Biochemist: The target is the mycobacterial lipoprotein LpqN, and the design is a 69-residue minibinder.

Target sequence: MLMAARVALLLTASALTVSCTRYVDAVPVASQELLTAGAFTSEADCTPVDAPLTDIEPVDDGEPILRIPQPDGWDRYTEMDSDLFRFTMTSIDLASDNFAPTVVVTLESKSGKEDPTVVFESQRESLEIGFGATDLVVTEQLHCGLPAELIEYTTPPIGAVGALPARVLIAVMHTDDRTYAVTVTSQTDDPRNPQYESDTDQIIGGFQILPPEAG

Starting binder: MFEKLREAIKKMSAEELEAIRRALTKILTNGSPFIFQKLPKGDEEAKEIIEEFKELIEEMPELIERLRK

Backbone model:
Amino acid sequence: MLMAARVALLLTASALTVSCTRYVDAVPVASQELLTAGAFTSEADCTPVDAPLTDIEPVDDGEPILRIPQPDGWDRYTEMDSDLFRFTMTSIDLASDNFAPTVVVTLESKSGKEDPTVVFESQRESLEIGFGATDLVVTEQLHCGLPAELIEYTTPPIGAVGALPARVLIAVMHTDDRTYAVTVTSQTDDPRNPQYESDTDQIIGGFQILPPEAG
Amino acid sequence: MFEKLREAIKKMSAEELEAIRRALTKILTNGSPFIFQKLPKGDEEAKEIIEEFKELIEEMPELIERLRK
């Protein structure tokens, strides 16, 4: 029986009504339209890694091309798949205390070309205020030539599971009149495992986000 | 609980709905792997709850765009 896990999920969801108090700051219009994400990116702008790349199947035409490094020992897990959750994989070999390290890929979009800084601010707030993450360390970077943030954080305790270290890569791409946000999230209960660190450095560092025609 | 959440969603602004959708997304992204790994095989109740959250999140973008027009 998984009553404790179900209760923890439901209690976490119930806290969401409190997190809606944030005020959205205005952003100057004139400078936003000059910031384009992904207009000129290509595979040469992505970081090569040794792990083989696995294609993440698109749901709709015109979406960014997504490829994920899949090191030995990381297995595809399809139980979470949906239009939002595009790819999940886990490493049983790196498991500790009944939790296998997990990588989850999401893809979200909206109409219009939203300023990447607004997207990143929303993502940071969703982590900190919405989810309850703590100890956020934000690194701004380019990823495949795209504006991106790498955020290290600590999860809140969830039921019997204590706080866990996690990382998320967030990258923003504009295609035509749409803004795409890709997230690649890794977490483990054994963060000091050198193989976990090496594997997830490849997975996150070598993750590919490319324009649909650059394929 | 979902009935109360769905009623509250109908009264929210586009910005509030987007904030809630993003928060739910982070909750499922970090929480669902633990739930799926700890479920006994064949426990469909917990899977149904996760599916209901996924459906709710996926319905929100259309509503948000409609509210912004």
């Amino acid at each position: 029986m998984l009553m404790a896990a179900r209760v923890a999920l439901l209690l976490t969801a119930s806290a969401l009504t409190v997190s809606c108090t944030r005020y959205v700051d205005a952003v100057p219009v004139a400078s936003q339209e000059l910031l384009t994400a992904g207009a000129f990116t290509s595979e040469a702008d992505c970081t090569p890694v040794d792990a083989p790349l696995t294609d993440i199947e698109p749901v709709d035409d015109g979406e960014p091309i997504l490829r994920i490094p899949q090191p030995d020992g990381w297995d595809r897990y399809t139980e979470m798949d949906s239009d939002l959750f595009r790819f999940t994989m886990t490493s049983i070999d790196l498991a500790s205390d009944n939790f296998a390290p997990t990588v989850v890929v999401t893809l979200e979009s909206k109409s219009g070309k939203e300023d990447p800084t607004v997207v990143f601010e929303s993502q940071r707030e969703s982590l900190e205020i919405g989810f309850g993450a703590t100890d956020l360390v934000v690194t701004e970077q380019l990823h495949c030539g795209l504006p991106a943030e790498l955020i290290e954080y600590t999860t809140p305790p969830i039921g019997a599971v204590g706080a866990l270290p996690a990382r998320v890569l967030i990258a923003v791409m504009h295609t035509d009149d749409r803004t795409y946000a890709v997230t690649v999230t890794s977490q483990t209960d054994d963060p000091r495992n050198p193989q976990y660190e090496s594997d997830t450095d490849q997975i996150i560092g070598g993750f590919q986000i490319l324009p649909p025609e650059a394929g | 609980m979902f009935e109360k959440l769905r009623e509250a969603i109908k009264k929210m602004s586009a910005e509030e709905l987007e904030a809630i959708r993003r928060a739910l997304t982070k909750i499922l992204t970090n929480g669902s792997p633990f739930i799926f790994q700890k479920l006994p095989k064949g426990d469909e109740e917990a899977k149904e709850i996760i599916e209901e959250f996924k459906e709710l999140i996926e319905e929100m973008p259309e509503l948000i765009e409609r509210l912004r027009k």

How does it sit?

Structural biologist: The structures and binding effects are all model predictions, so experiments could show something different. The binder's second helix lies across the target's sheet and neighboring loops. Binder T29 rests on target V104 and T185, N30 hydrogen-bonds to Y153 and Q187, and I27 and F34 meet F131 and F99, respectively. The third helix runs along the target loop from E79 to F85. Each candidate is compared with the parent sequence, the best design so far.

Biochemist: If the binder carried F36→L, would its predicted binding get stronger?

Structural biologist: Yes, it would. In the second helix, F36 lies against target Y77, E79 and M80, whereas leucine contacts only M80. The binder shifts, bringing its L28 onto M80 and P33 onto target Q187, though its E18 loses a salt bridge to K110. A smaller hydrophobic side chain may let the helix settle better. This becomes the parent sequence.

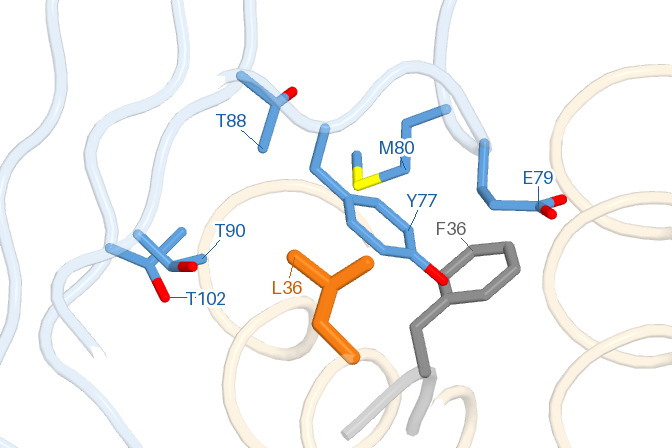
F36→L near target Y77, E79 and M80, with the old side chain gray, the new one orange and target residues blue. Dashes in these pictures mark polar contacts in a single prediction; the text counts only contacts that most of the models share.

Biochemist: Say whether A23→T with I50→A raises predicted binding.

Structural biologist: It doesn't; it lowers it. Binder position 23 touches target G130 either way. In the third helix, I50 leans on target E79 and M80, which alanine no longer reaches, and binder S32 and K54 also leave M80. Uncovering that methionine is a plausible cost, but the replacements can't be judged separately.

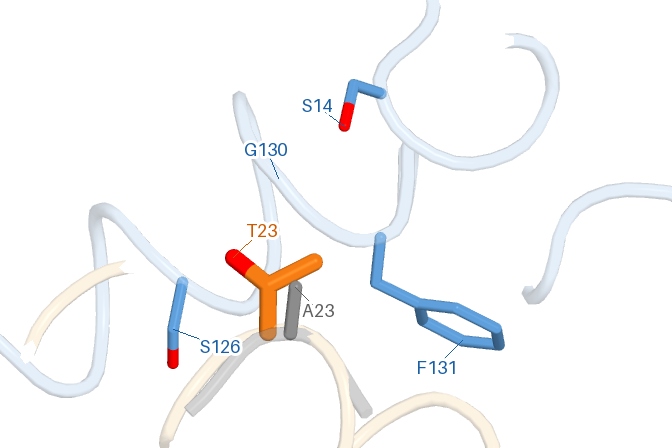
A23→T beside target S126, G130 and F131.

Biochemist: Rate E58→Y as a modification to binding.

Structural biologist: Harmful, the prediction suggests. Binder E58, in the third helix, hydrogen-bonds to target S82. Tyrosine gives that up and only grazes D83 as the binder moves. This exposed, polar loop seems to offer a ring little in return.

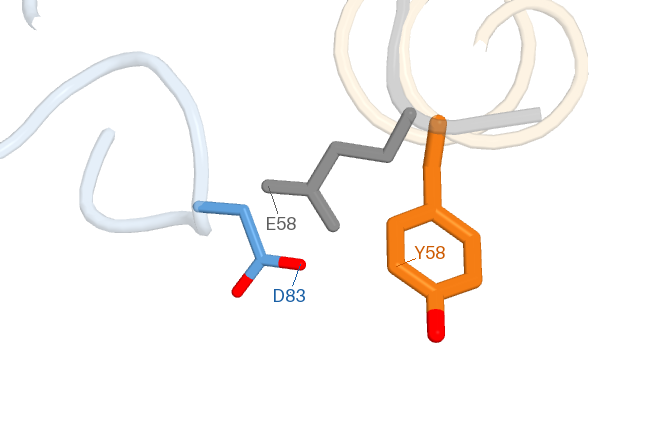
E58→Y near target D83, with the old binder superimposed on the new pose.

Biochemist: With both E51→K and E58→Y, would the binder be expected to hold more tightly?

Structural biologist: No, it would weaken instead. Binder E51 only brushes target E79, and lysine finds no lasting partner despite its opposite charge. Y58 now lies against target D83 and L84, but the S82 hydrogen bond is again missing. Adding lysine doesn't bring the tyrosine design back to the level of the parent sequence.

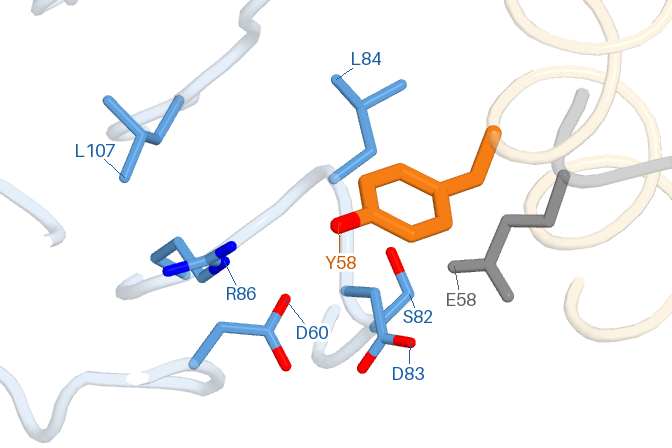
E58→Y by target S82, D83 and L84.

Biochemist: Does T29→A raise predicted binding?

Structural biologist: It doesn't; it lowers it. Binder T29 sits against V104 and T185 on the target's sheet, while alanine only skims F85, V104 and Q187. Threonine's branched side chain probably fills a space that a methyl group leaves open.

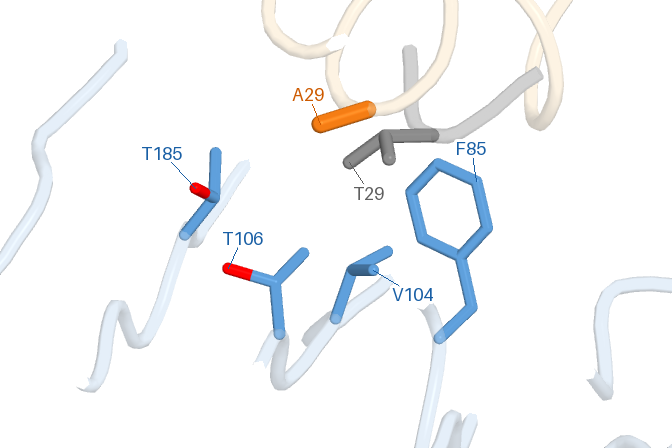
T29→A among target F85, V104, T106 and T185.

Biochemist: How would you rate P33→L?

Structural biologist: Most likely harmful to modelled binding. Binder P33 nestles against target F99, T102 and Q187. Leucine keeps only T102, and the binder repositions. Proline is often unwelcome within a helix, but here its compact ring, or the bend it encourages, appears to fit the surface.

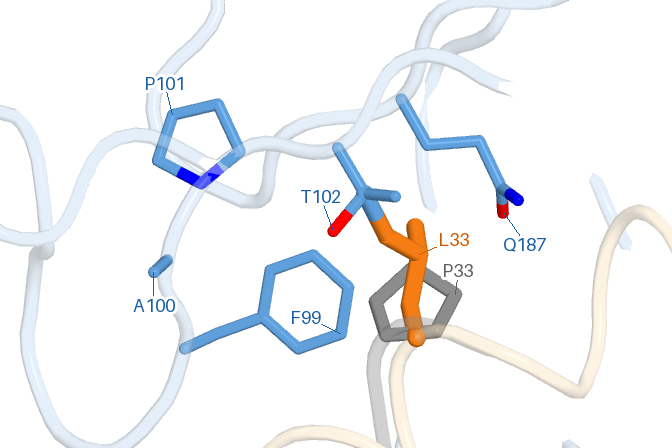
P33→L near target F99, T102 and Q187.

Biochemist: If the binder carried F34→L and L36→R, would predicted binding strengthen?

Structural biologist: No, it would weaken. At binder position 34, leucine keeps target F99 and V161 and trades I158 for L164. Arginine at 36 hydrogen-bonds to target Y77 and forms a salt bridge with E79, but abandons M80. The new polar contacts may not repay the lost hydrophobic packing, although either replacement could be responsible.

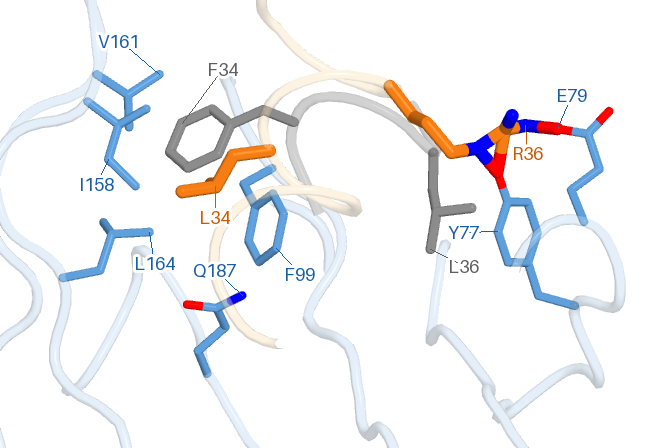
F34→L and L36→R with target Y77, E79, F99, I158, V161 and L164.

Biochemist: Say whether K26→E raises binding.

Structural biologist: It doesn't; the prediction has it falling. Binder K26 hydrogen-bonds to Q123 and lies along S126 and L127 in a target helix. Glutamate keeps all of that and adds F131, so the local contacts don't explain the result. Reversing the charge against an acidic target may matter.

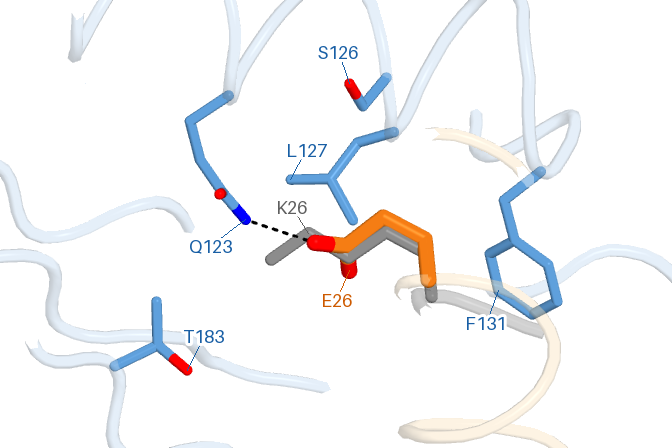
K26→E beside target Q123, S126, L127 and F131.

Biochemist: Rate K26→N together with S32→R.

Structural biologist: Very harmful, by the prediction. The shorter asparagine hydrogen-bonds to target S126 and touches F131, but loses Q123 and L127. Binder S32 rests on target M80, whereas arginine finds no stable contact. The binder shifts, and its N30 loses the backbone hydrogen bond to Q187. Lost reach at 26 and added bulk at 32 could both contribute.

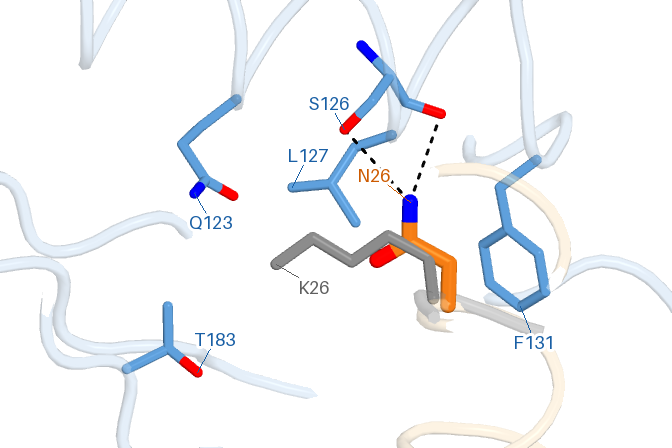
K26→N beside target Q123, S126, L127 and F131.

Biochemist: Would L36→E make the modelled binding stronger?

Structural biologist: No, weaker. Binder L36 covers target M80, while glutamate leaves it and puts a negative charge near target E79. Binder L28 also comes off M80. Repulsion and lost packing are the likely costs.

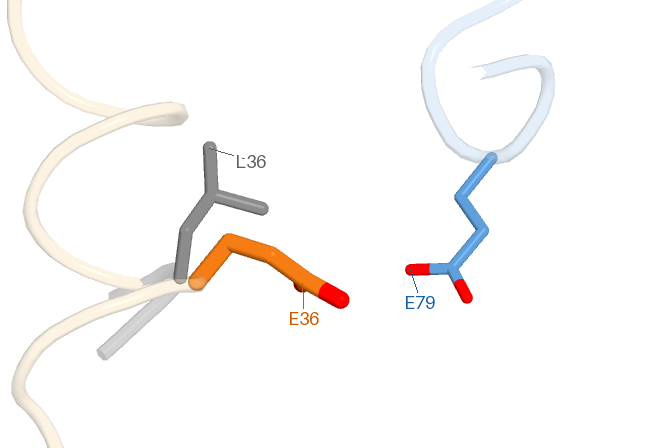
L36→E near target E79, with the old binder superimposed on the new pose.

Biochemist: Does L36→T raise predicted binding?

Structural biologist: It doesn't; it lowers it. Threonine touches target Y77 instead of M80, and binder L28 and I50 lose M80 too. With no charge introduced, this suggests that hydrophobic cover of the methionine matters in itself. Phenylalanine also provides it, but leucine seems the better shape.

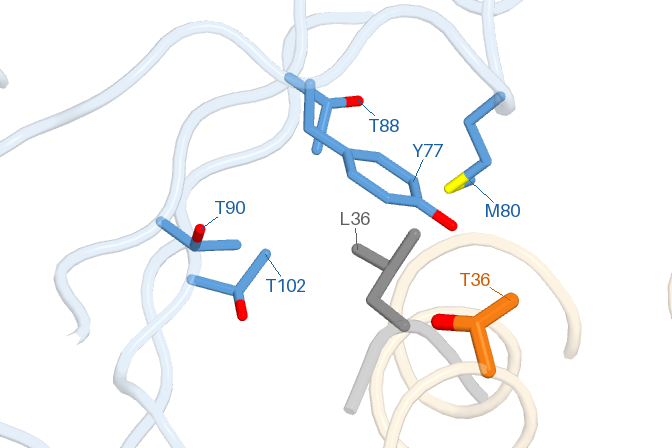
L36→T near target Y77 and M80.

Biochemist: Rate A19→I with P40→Q.

Structural biologist: Beneficial, most likely, in the model. Binder position 19 has no consistent target contact before or after. P40 has none either, but glutamine at this end of the second helix lies against target Y77 and hydrogen-bonds to it. That contact may help, as might removing a proline, though neither replacement is seen alone. Both enter the parent sequence.

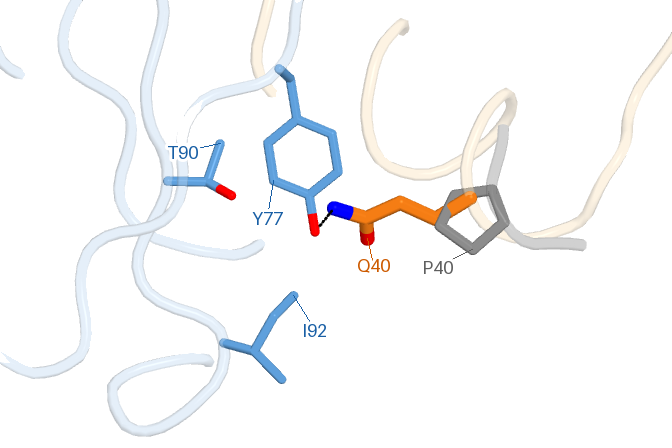
P40→Q near target Y77, T90 and I92.

Biochemist: If the binder carried I50→Y, would its predicted binding get stronger?

Structural biologist: Yes, it would. Binder I50 already touches target M80, and tyrosine keeps that contact while adding a hydrogen bond to the methionine's backbone. A ring with a polar tip plausibly suits a loop that offers both a greasy side chain and exposed backbone. The gain comes despite a shift that takes binder L28 off M80 and breaks hydrogen bonds from Q37 to target N98 and from K54 to target E79. Y50 joins the parent sequence.

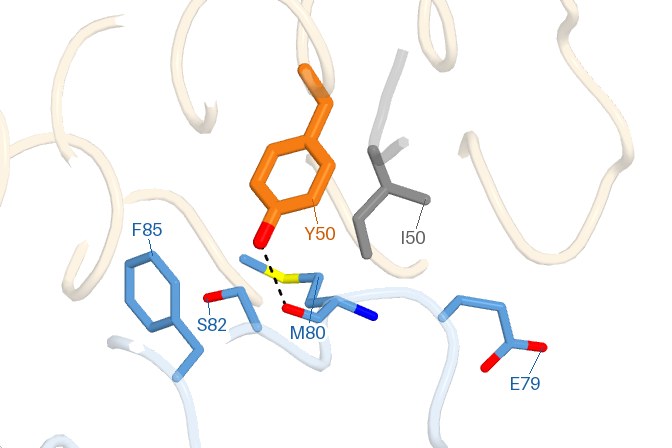
I50→Y by target E79, M80, S82 and F85.

Biochemist: Say whether R22→I with L39→I raises binding.

Structural biologist: It doesn't; predicted binding is about flat. Binder R22 touches target S122 and hydrogen-bonds to S126. Isoleucine exchanges that bond for packing along S122, Q123 and S126, and the backbone of binder I19 bonds to S126 instead. Position 39 contacts target E79 either way. The gains and losses may cancel, and the parent sequence stays as it is.

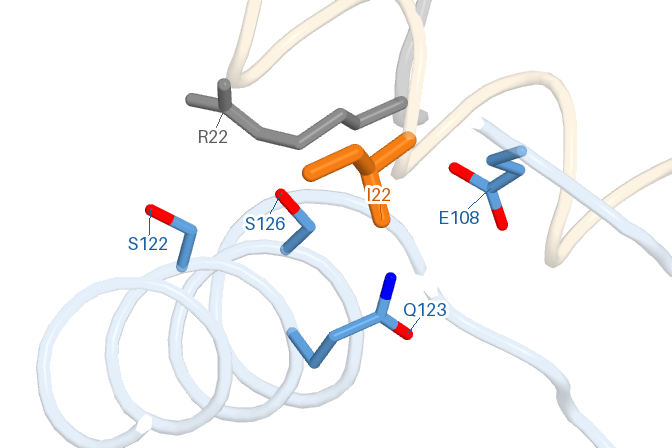
R22→I near target E108, S122, Q123 and S126.

Biochemist: How does N30→F rate?

Structural biologist: Most likely harmful to predicted binding. Binder N30 sits against target F131 and Y153, hydrogen-bonding to Y153 and, through a backbone interaction, to Q187. Phenylalanine loses those bonds and lies against S126, L127 and F131. The binder moves, and its R21 loses the salt bridge to target E108. Despite the aromatic neighbors, this site appears to need a small polar group.

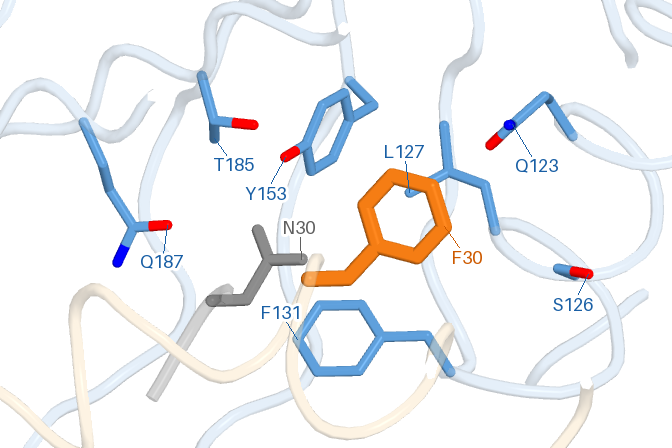
N30→F among target S126, L127, F131, Y153 and Q187.

Biochemist: Which design comes out best overall?

Structural biologist: The one carrying A19→I, F36→L, P40→Q and I50→Y. It is predicted to bind far better than the start, with a confidently modelled interface.

Final binder: MFEKLREAIKKMSAEELEIIRRALTKILTNGSPFILQKLQKGDEEAKEIYEEFKELIEEMPELIERLRK

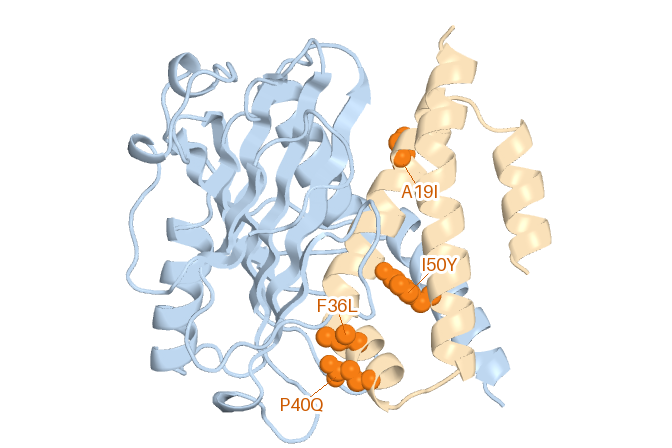
The whole final complex, with the target pale blue, the binder pale orange and side chains that differ from the start as orange spheres.

Biochemist: So what does this target want from a binder?

Structural biologist: The predictions favor hydrophobic cover around target M80, with leucine at binder position 36 and a tyrosine at 50 that also bonds to the loop's backbone. Along the second helix, they favor branched T29 on the sheet, compact P33 against F99 and T102, polar N30 at Y153 and Q187, and long, positive K26 by Q123. Binder I27, L28 and F34 supply further hydrophobic contact, and R21 pairs with target E108, though none is varied alone. Q40 against target Y77 is favored together with I19, and glutamate does better than tyrosine at 58.

The predictions argue against charged or small polar side chains at binder position 36, alanine at 29, leucine at 33, phenylalanine at 30 and glutamate at 26. They also caution against judging a replacement by its new contacts alone, because one side chain can move the whole binder.